# Changing an antibody Fv against the major tail protein

The target was the major tail protein: MKDYTYTIEVKGKTKKKTVLTFFYKGEKFGTRTSTKPPEAFEAYAVVEEPGQAPGILAVGKIKTCEQNTREMNNFYSRTGRQEKAFTILLK

We began with this Fv, numbered sequentially along each chain: VH: EVQLQQSGAELVKPGASVKLSCTSSGFTSNFYFMQWVKQRPEEGLEWIGRIFQNTGRTKYDPKFQGKATITVDTSSNTAYLQLNSLTSEDTALYYCTREDPESFILFEYWGQGTLVTVSA VL: DIQMTQSPASLSASVGETVTITCRASGNINGFLSWFQQKQGKSPQLLVYSSSKLVDGVPSRFSGSGSGTQYSLKINSLQPEDFGTYYCQHNYGSTITFGGGTKLEIK

In silico complex, binder last:
Amino acid sequence: MKDYTYTIEVKGKTKKKTVLTFFYKGEKFGTRTSTKPPEAFEAYAVVEEPGQAPGILAVGKIKTCEQNTREMNNFYSRTGRQEKAFTILLK
Amino acid sequence: EVQLQQSGAELVKPGASVKLSCTSSGFTSNFYFMQWVKQRPEEGLEWIGRIFQNTGRTKYDPKFQGKATITVDTSSNTAYLQLNSLTSEDTALYYCTREDPESFILFEYWGQGTLVTVSA
Amino acid sequence: DIQMTQSPASLSASVGETVTITCRASGNINGFLSWFQQKQGKSPQLLVYSSSKLVDGVPSRFSGSGSGTQYSLKINSLQPEDFGTYYCQHNYGSTITFGGGTKLEIK
């Protein structure tokens, strides 16, 4: 998914806040803040719908994001929805 | 024992706004739609729109763009329908409805409906 | 958006008869069509989803069929409790549209 980019920053005086910012075609569409260190985040999952900006479905471990992606795409397929989910690896 | 419990009837003046609620209980899934349906006696059922609880994203029928705003409070498992600039055309029964989270059958569970009456 | 044409608008039948209600979509809805029953003063109840699948607890005298743009609900051997209004609904794609309804009156 080459149109998706992200940044990861460690913020706060104690450096204990991890902030992930997500972009689609250069436009910010989501932010997540966590107390976990940056290396805890391996992937994120997004939802796309025609005519709307993407949404964040999950952020974290690869297996968790892939599971959420499969489950949501099954729901979308079985219910005739136009939404699609994707897992995107960090780095 | 899944339930959708809707807020009570509303009597409101033209031009006002109203906010209806729908609280769900007994469901096991984090991923579902809450959908809203309007019913006037002569026109049958009209889909207003839905909210995807997981992301907060909404979709509306074009006829309700600007009229309706759907929101959710995940901590109380409550969805809301706000109706703006009320007219006599908005006098109707309003239902919330959602899918079964295990079978993914859309519109399987319905609330009891909330009557909104717009009167001068 | 896809429009739903439901017919007939009203129907009278006797107990024991078989009736058929139809819905036509203005475009292909790939079998994502549901049927609802609404009794006076009650919330709608889903009877059929995905064109032909019955919700658990719905009597087998109800059956749905169709594909593409043409769909039907058949009620065999009508019972007094089948009185009410029936709605089809397409739920394919980005929006959802109900048919205009069919009022079933028992003679």

All structures and binding effects were computed predictions, with nothing measured experimentally.

## 1. Heavy 33 and 57

Our first mutant changed F to Y at heavy position 33 and R to Q at heavy position 57. The phenylalanine had rested against target F75 and R81, while the arginine had salt-bridged target E49 and hydrogen-bonded to Q52 and the A53 backbone.

Predicted binding was much stronger, and this became the parent. Heavy Y33 kept its contacts and added packing and a hydrogen bond with target Y76. Heavy Q57 bonded to the target backbone at V47 and A53, while heavy R50 took over E49 from heavy R57 and K59. Either change's new hydrogen bonding could have helped.

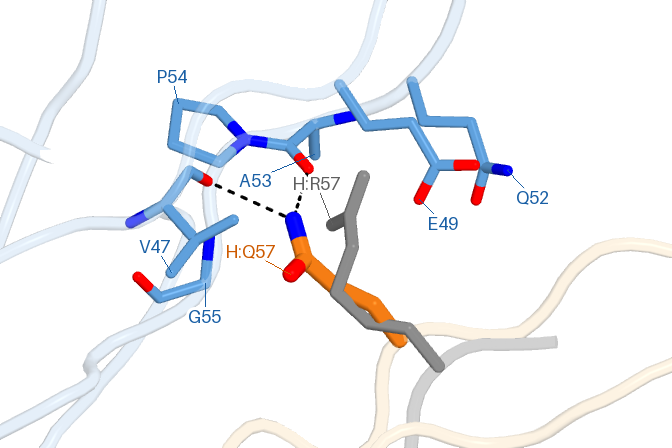
R to Q at heavy position 57 near target V47, E49 and A53, with the old side chain gray, the new orange and the target blue. In every panel, a dashed line is a polar contact in that particular model; the text goes by what most predictions agree on, which may be fewer bonds.

## 2. Heavy 54

Next came N to V at heavy position 54, which had only grazed target R32, I56 and L57.

The mutant ranked higher and was carried forward. Valine's contacts were just as faint, leaving the gain without a direct explanation, although heavy F31 now reached target L57 and N68.

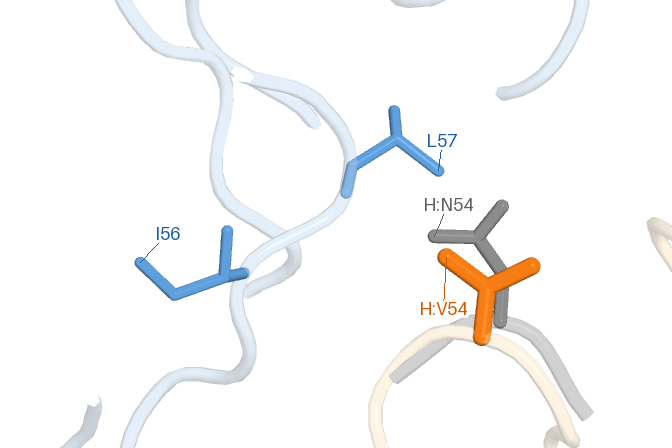
N to V at heavy position 54, beside target I56 and L57.

## 3. Heavy 106 and light 32

Here we had L to F at heavy position 106 and F to Y at light position 32. The leucine had touched target F75 and T79, and the phenylalanine target R78 through G80.

The predicted effect was strongly negative, so the parent stayed. Heavy F106 additionally reached target R81, and light Y32 hydrogen-bonded to the target S77 backbone. Despite these contacts, the added bulk may have fitted poorly.

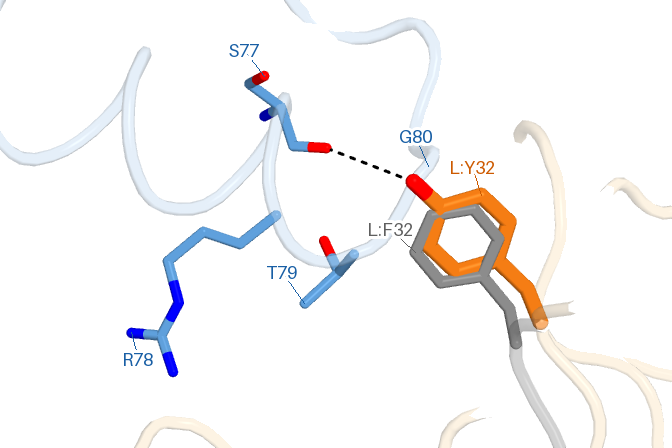
F to Y at light position 32, alongside target S77 through G80.

## 4. Heavy 33 and light 91

This mutant combined Y to P at heavy position 33 with N to M at light position 91. The tyrosine had engaged target F75, Y76 and R81; the asparagine had brushed target T79 and G80.

It ranked far lower, and its placement on the target was too uncertain to interpret. Losing the aromatic ring and constraining the backbone were plausible causes, though methionine could have contributed.

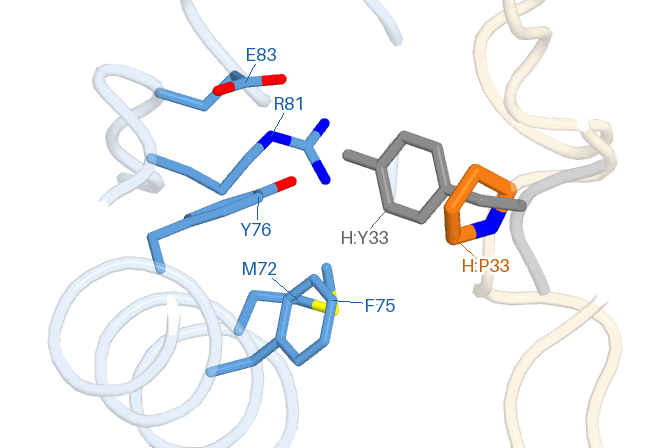
Y to P at heavy position 33, overlaid on the parent's pose near target F75, Y76 and R81.

## 5. Heavy 55 and 106

Then came T to I at heavy position 55, which had lain against target V47 and G55, and L to V at heavy position 106, against target F75 and T79.

The pair was expected to reduce affinity. Isoleucine added target I56 and L57, and valine kept leucine's partners, but heavy Q57 lost its packing with target V47 and G55. Perhaps isoleucine crowded that neighbour, or valine filled its space less well.

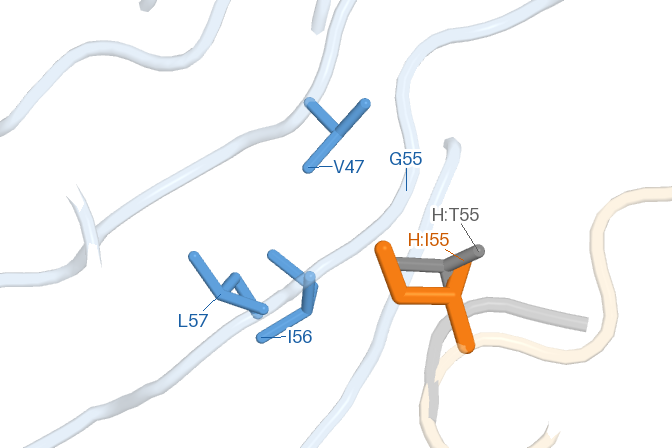
T to I at heavy position 55, near target V47 and G55 through L57.

## 6. Heavy 104 and light 32

F to P at heavy position 104 accompanied F to Y at light position 32. The heavy ring had covered target N74, F75 and R78, and the light ring target R78 through G80.

The combination was predicted to be neutral and was not kept. Proline made little contact, but tyrosine bonded to the target S77 backbone, the heavy loop's backbone bonded to target R78, and heavy E99 paired with target R81. These gains may have offset the lost packing.

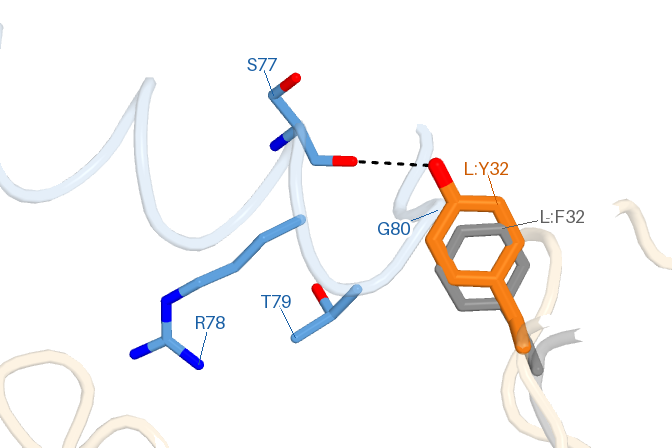
F to Y at light position 32, with target S77 through G80.

## 7. Heavy 50 and 55

The changes here were R to Y at heavy position 50 and T to N at heavy position 55. Arginine had bridged target E49 and E83, close to the like-charged R81; threonine had touched target V47 and G55.

Predicted binding was weaker. Tyrosine hydrogen-bonded to arginine's former partners, and asparagine to the target I56 backbone. Neutral hydrogen bonds may have been poor substitutes for salt bridges, but neither change was isolated.

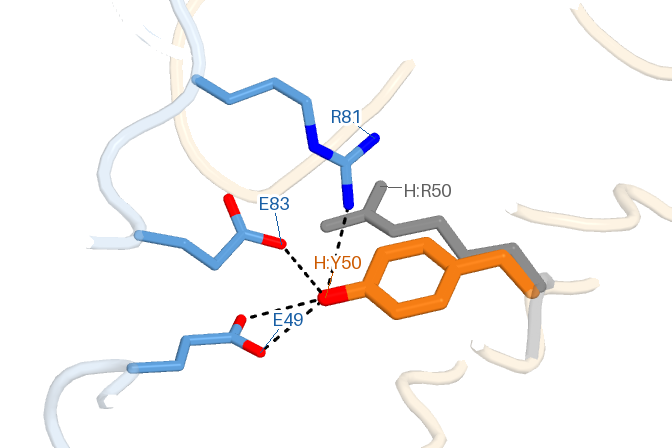
R to Y at heavy position 50, among target E49, R81 and E83.

## 8. Light 93 and 94

In the light chain, we saw G to T at position 93 and S to V at position 94. Glycine had shared a backbone hydrogen bond with target G80, while serine had skimmed target Q82.

This was predicted to be strongly deleterious. The backbone bond disappeared, and both replacements made only glancing contacts. Adjacent beta-branched residues may have distorted the loop.

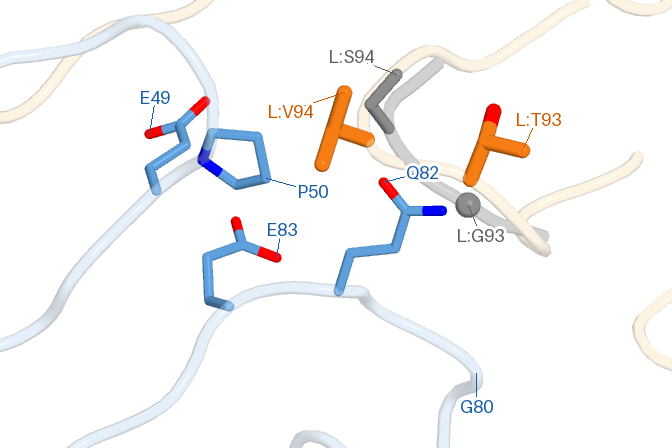
G to T at light position 93 and S to V at 94, near target E49, G80 and Q82.

## 9. Heavy 102 and light 93

Next were E to K at heavy position 102 and G to K at light position 93. Glutamate had sat near the similarly negative target E71, and glycine had bonded to the target G80 backbone.

The pair was expected to enhance affinity and became the parent. Heavy K102 rested against target E71, while light K93 preserved the backbone bond. Relief of charge repulsion was one plausible explanation.

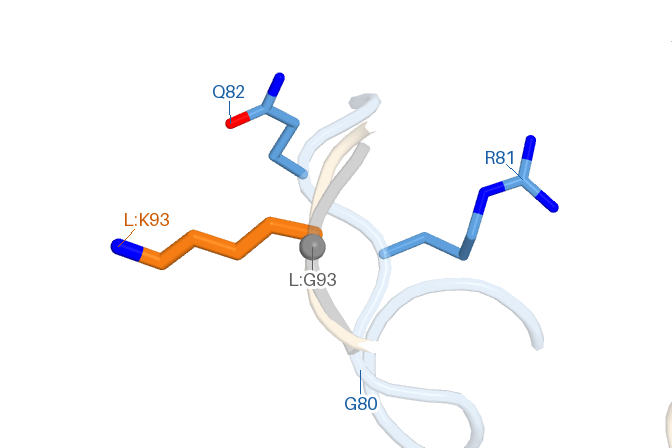
G to K at light position 93, beside target G80, R81 and Q82.

## 10. Heavy 33 and light 91

Y to K at heavy position 33 came with N to T at light position 91. Tyrosine had contacted target F75, Y76 and R81, whereas asparagine had scarcely reached target T79 and G80.

The mutant ranked far lower. The Fv shifted, with lysine pairing with target E49 and threonine bonding to the target backbone at G51 and A53. Losing the ring may have unseated it from the target helix.

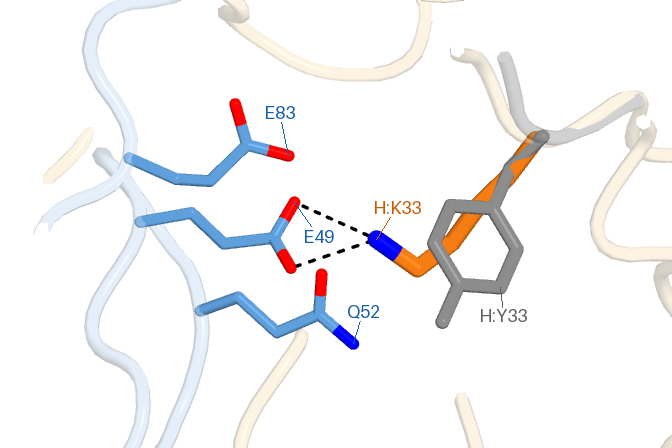
Y to K at heavy position 33 near target E49, Q52 and E83, with the parent overlaid on the new pose.

## 11. Light 94

A single change, S to G at light position 94, removed a side chain that by now lay against target Q82.

The predicted effect was neutral, leaving the parent in place. Glycine only brushed target G80 and R81, suggesting that serine's contact mattered little.

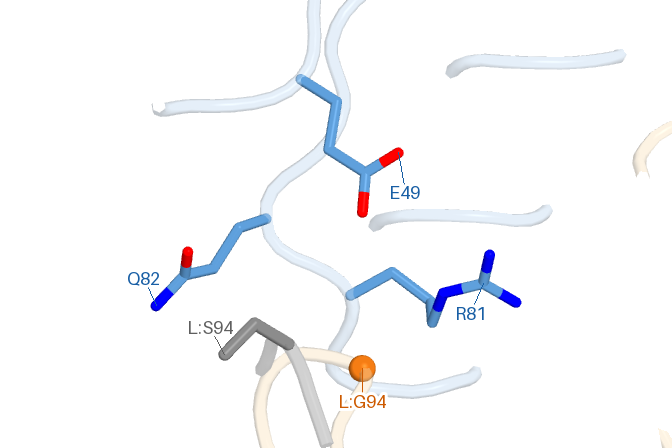
S to G at light position 94, near target E49, R81 and Q82.

## 12. Light 94

The same neighbour of target Q82 then changed from S to E at light position 94.

Predicted binding was about the same, and serine stayed. Glutamate hardly touched target Q82, so its charge probably faced solvent.

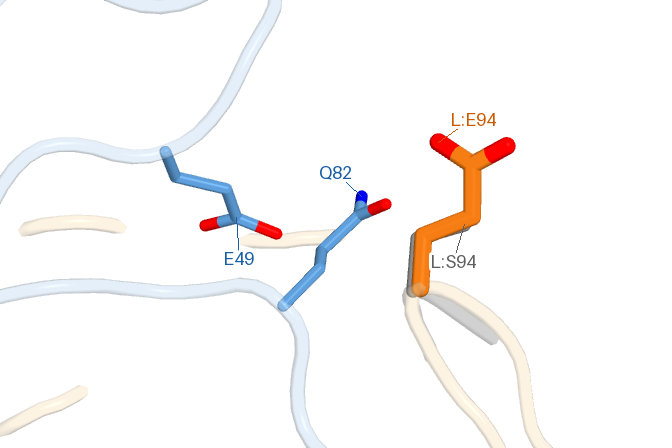
S to E at light position 94, near target E49 and Q82.

## 13. Light 32 and 94

This mutant joined F to Y at light position 32, against target T79 and G80, with S to G at light position 94, against target Q82.

It ranked about level with the parent, which was retained. Tyrosine again bonded to the target S77 backbone, apparently without benefit. Its tolerance here pointed toward heavy F106 as the likelier problem in mutant 3.

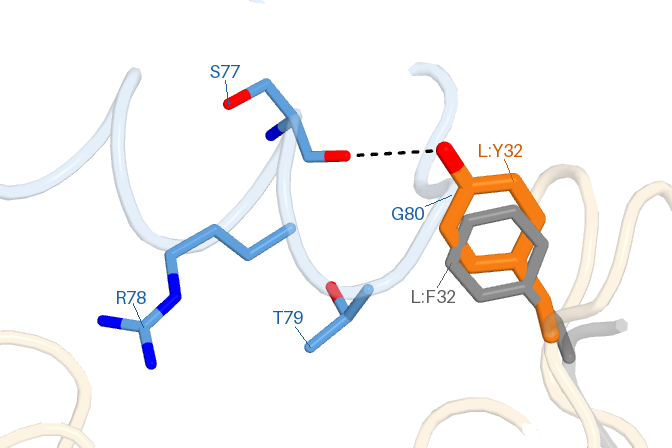
F to Y at light position 32, beside target S77 through G80.

## 14. Heavy 101 and 104

We then had P to V at heavy position 101 and F to L at heavy position 104. Proline had touched target M72 and F75, and phenylalanine target N74, F75 and R78.

The pair was predicted to be neutral and was set aside. Leucine made little contact, but valine kept proline's partners and bonded through its backbone to target R78, while heavy E99 paired with target R81. Again, the loop seemed able to compensate.

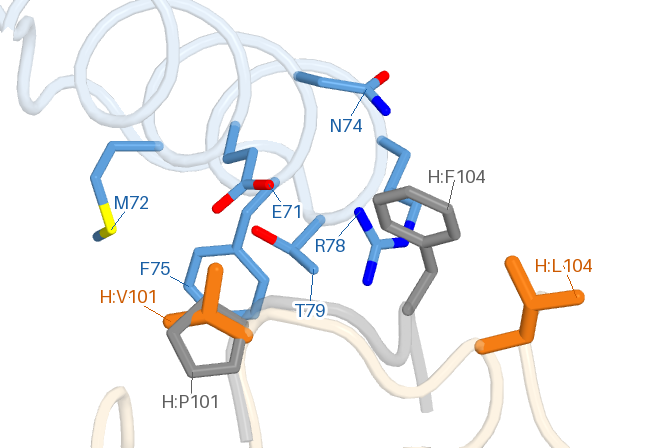
P to V at heavy position 101 and F to L at 104, near target M72, F75 and R78.

## 15. Heavy 50 and light 94

R to V at heavy position 50 was paired with S to F at light position 94. Arginine had bridged target E49 and E83, and serine had contacted target Q82.

Predicted binding was much weaker. Phenylalanine spread across target E49, P50, Q82 and E83, but valine had no lasting partner. The new packing probably could not replace the salt bridges.

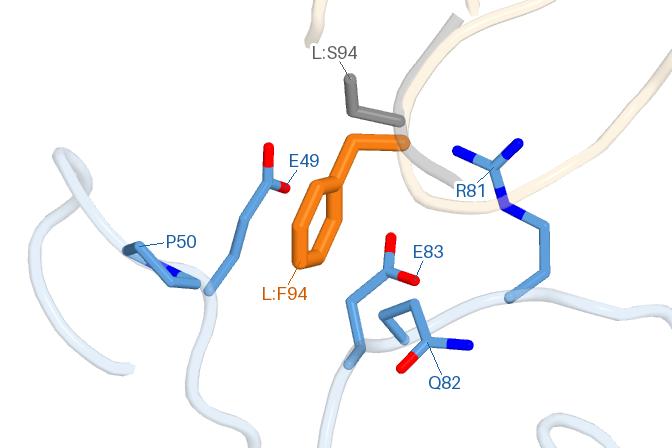
S to F at light position 94, among target E49, P50, Q82 and E83.

## 16. Heavy 50 and 52

Here R to Y at heavy position 50 came with F to E at heavy position 52. Arginine had paired with target E49 and E83, and phenylalanine had nestled against target L57 and M72.

The predicted effect was strongly negative. Tyrosine hydrogen-bonded to target R81 and E83, glutamate found no consistent contact, and heavy Y33 lost target Y76. Placing a charge beside a hydrophobic patch likely compounded the loss of salt bridges.

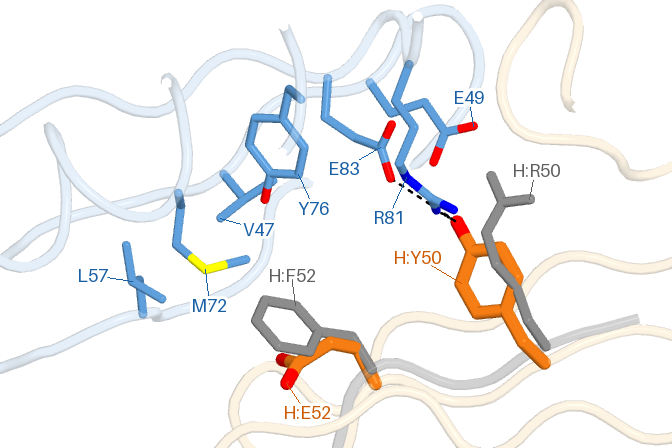
R to Y at heavy position 50 and F to E at 52, near target L57, M72, R81 and E83.

## 17. Heavy 102

K to N at heavy position 102 replaced the lysine lying against target E71.

The change was predicted to be neutral, and the parent stood. Asparagine made no persistent contact, so mutant 9 had probably gained from removing glutamate or adding light K93, rather than from this lysine's contact.

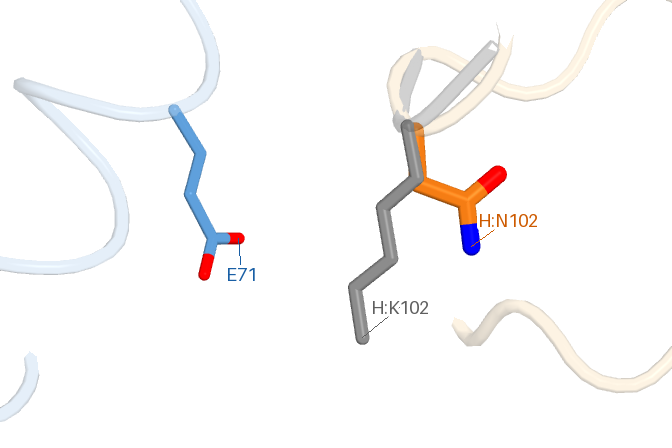
K to N at heavy position 102, near target E71.

## What the predictions favored

The best design, mutant 9, ranked far higher than the start: VH: EVQLQQSGAELVKPGASVKLSCTSSGFTSNFYYMQWVKQRPEEGLEWIGRIFQVTGQTKYDPKFQGKATITVDTSSNTAYLQLNSLTSEDTALYYCTREDPKSFILFEYWGQGTLVTVSA VL: DIQMTQSPASLSASVGETVTITCRASGNINGFLSWFQQKQGKSPQLLVYSSSKLVDGVPSRFSGSGSGTQYSLKINSLQPEDFGTYYCQHNYKSTITFGGGTKLEIK

It carried heavy Y33, V54, Q57 and K102 plus light K93, and its interface was predicted with confidence.

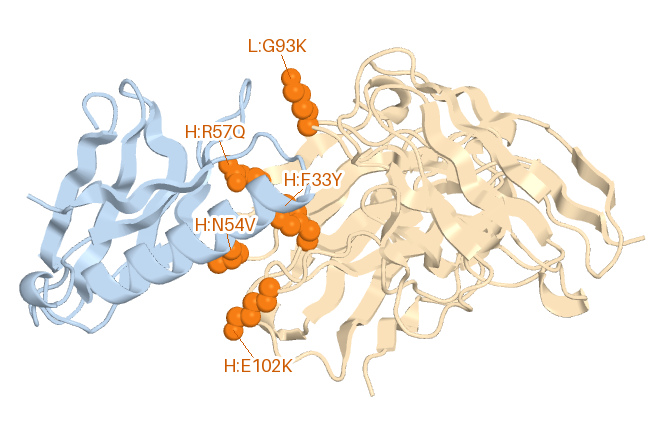
The final complex, with the target pale blue, the binder pale orange and the changed side chains as orange spheres.

The predictions favored aromatic and hydrophobic packing along the target helix: heavy Y33 against target F75 and Y76, heavy F52 against target M72 and nearby L57, and a leucine at heavy 106 against target F75 and T79. Around these, they favored heavy R50 bridging target E49 and E83, heavy Q57 bonding to the target backbone, valine at heavy 54, and a light 93 backbone able to reach target G80. Heavy 101 and 104 and light 32 and 94 tolerated some variation.

The things to avoid, inferred mostly from paired changes, were losing the rings at heavy 33 and 52 or the charge at heavy 50, replacing heavy T55, resizing heavy L106, placing an acid beside target E71, and putting beta-branched residues at both light 93 and 94.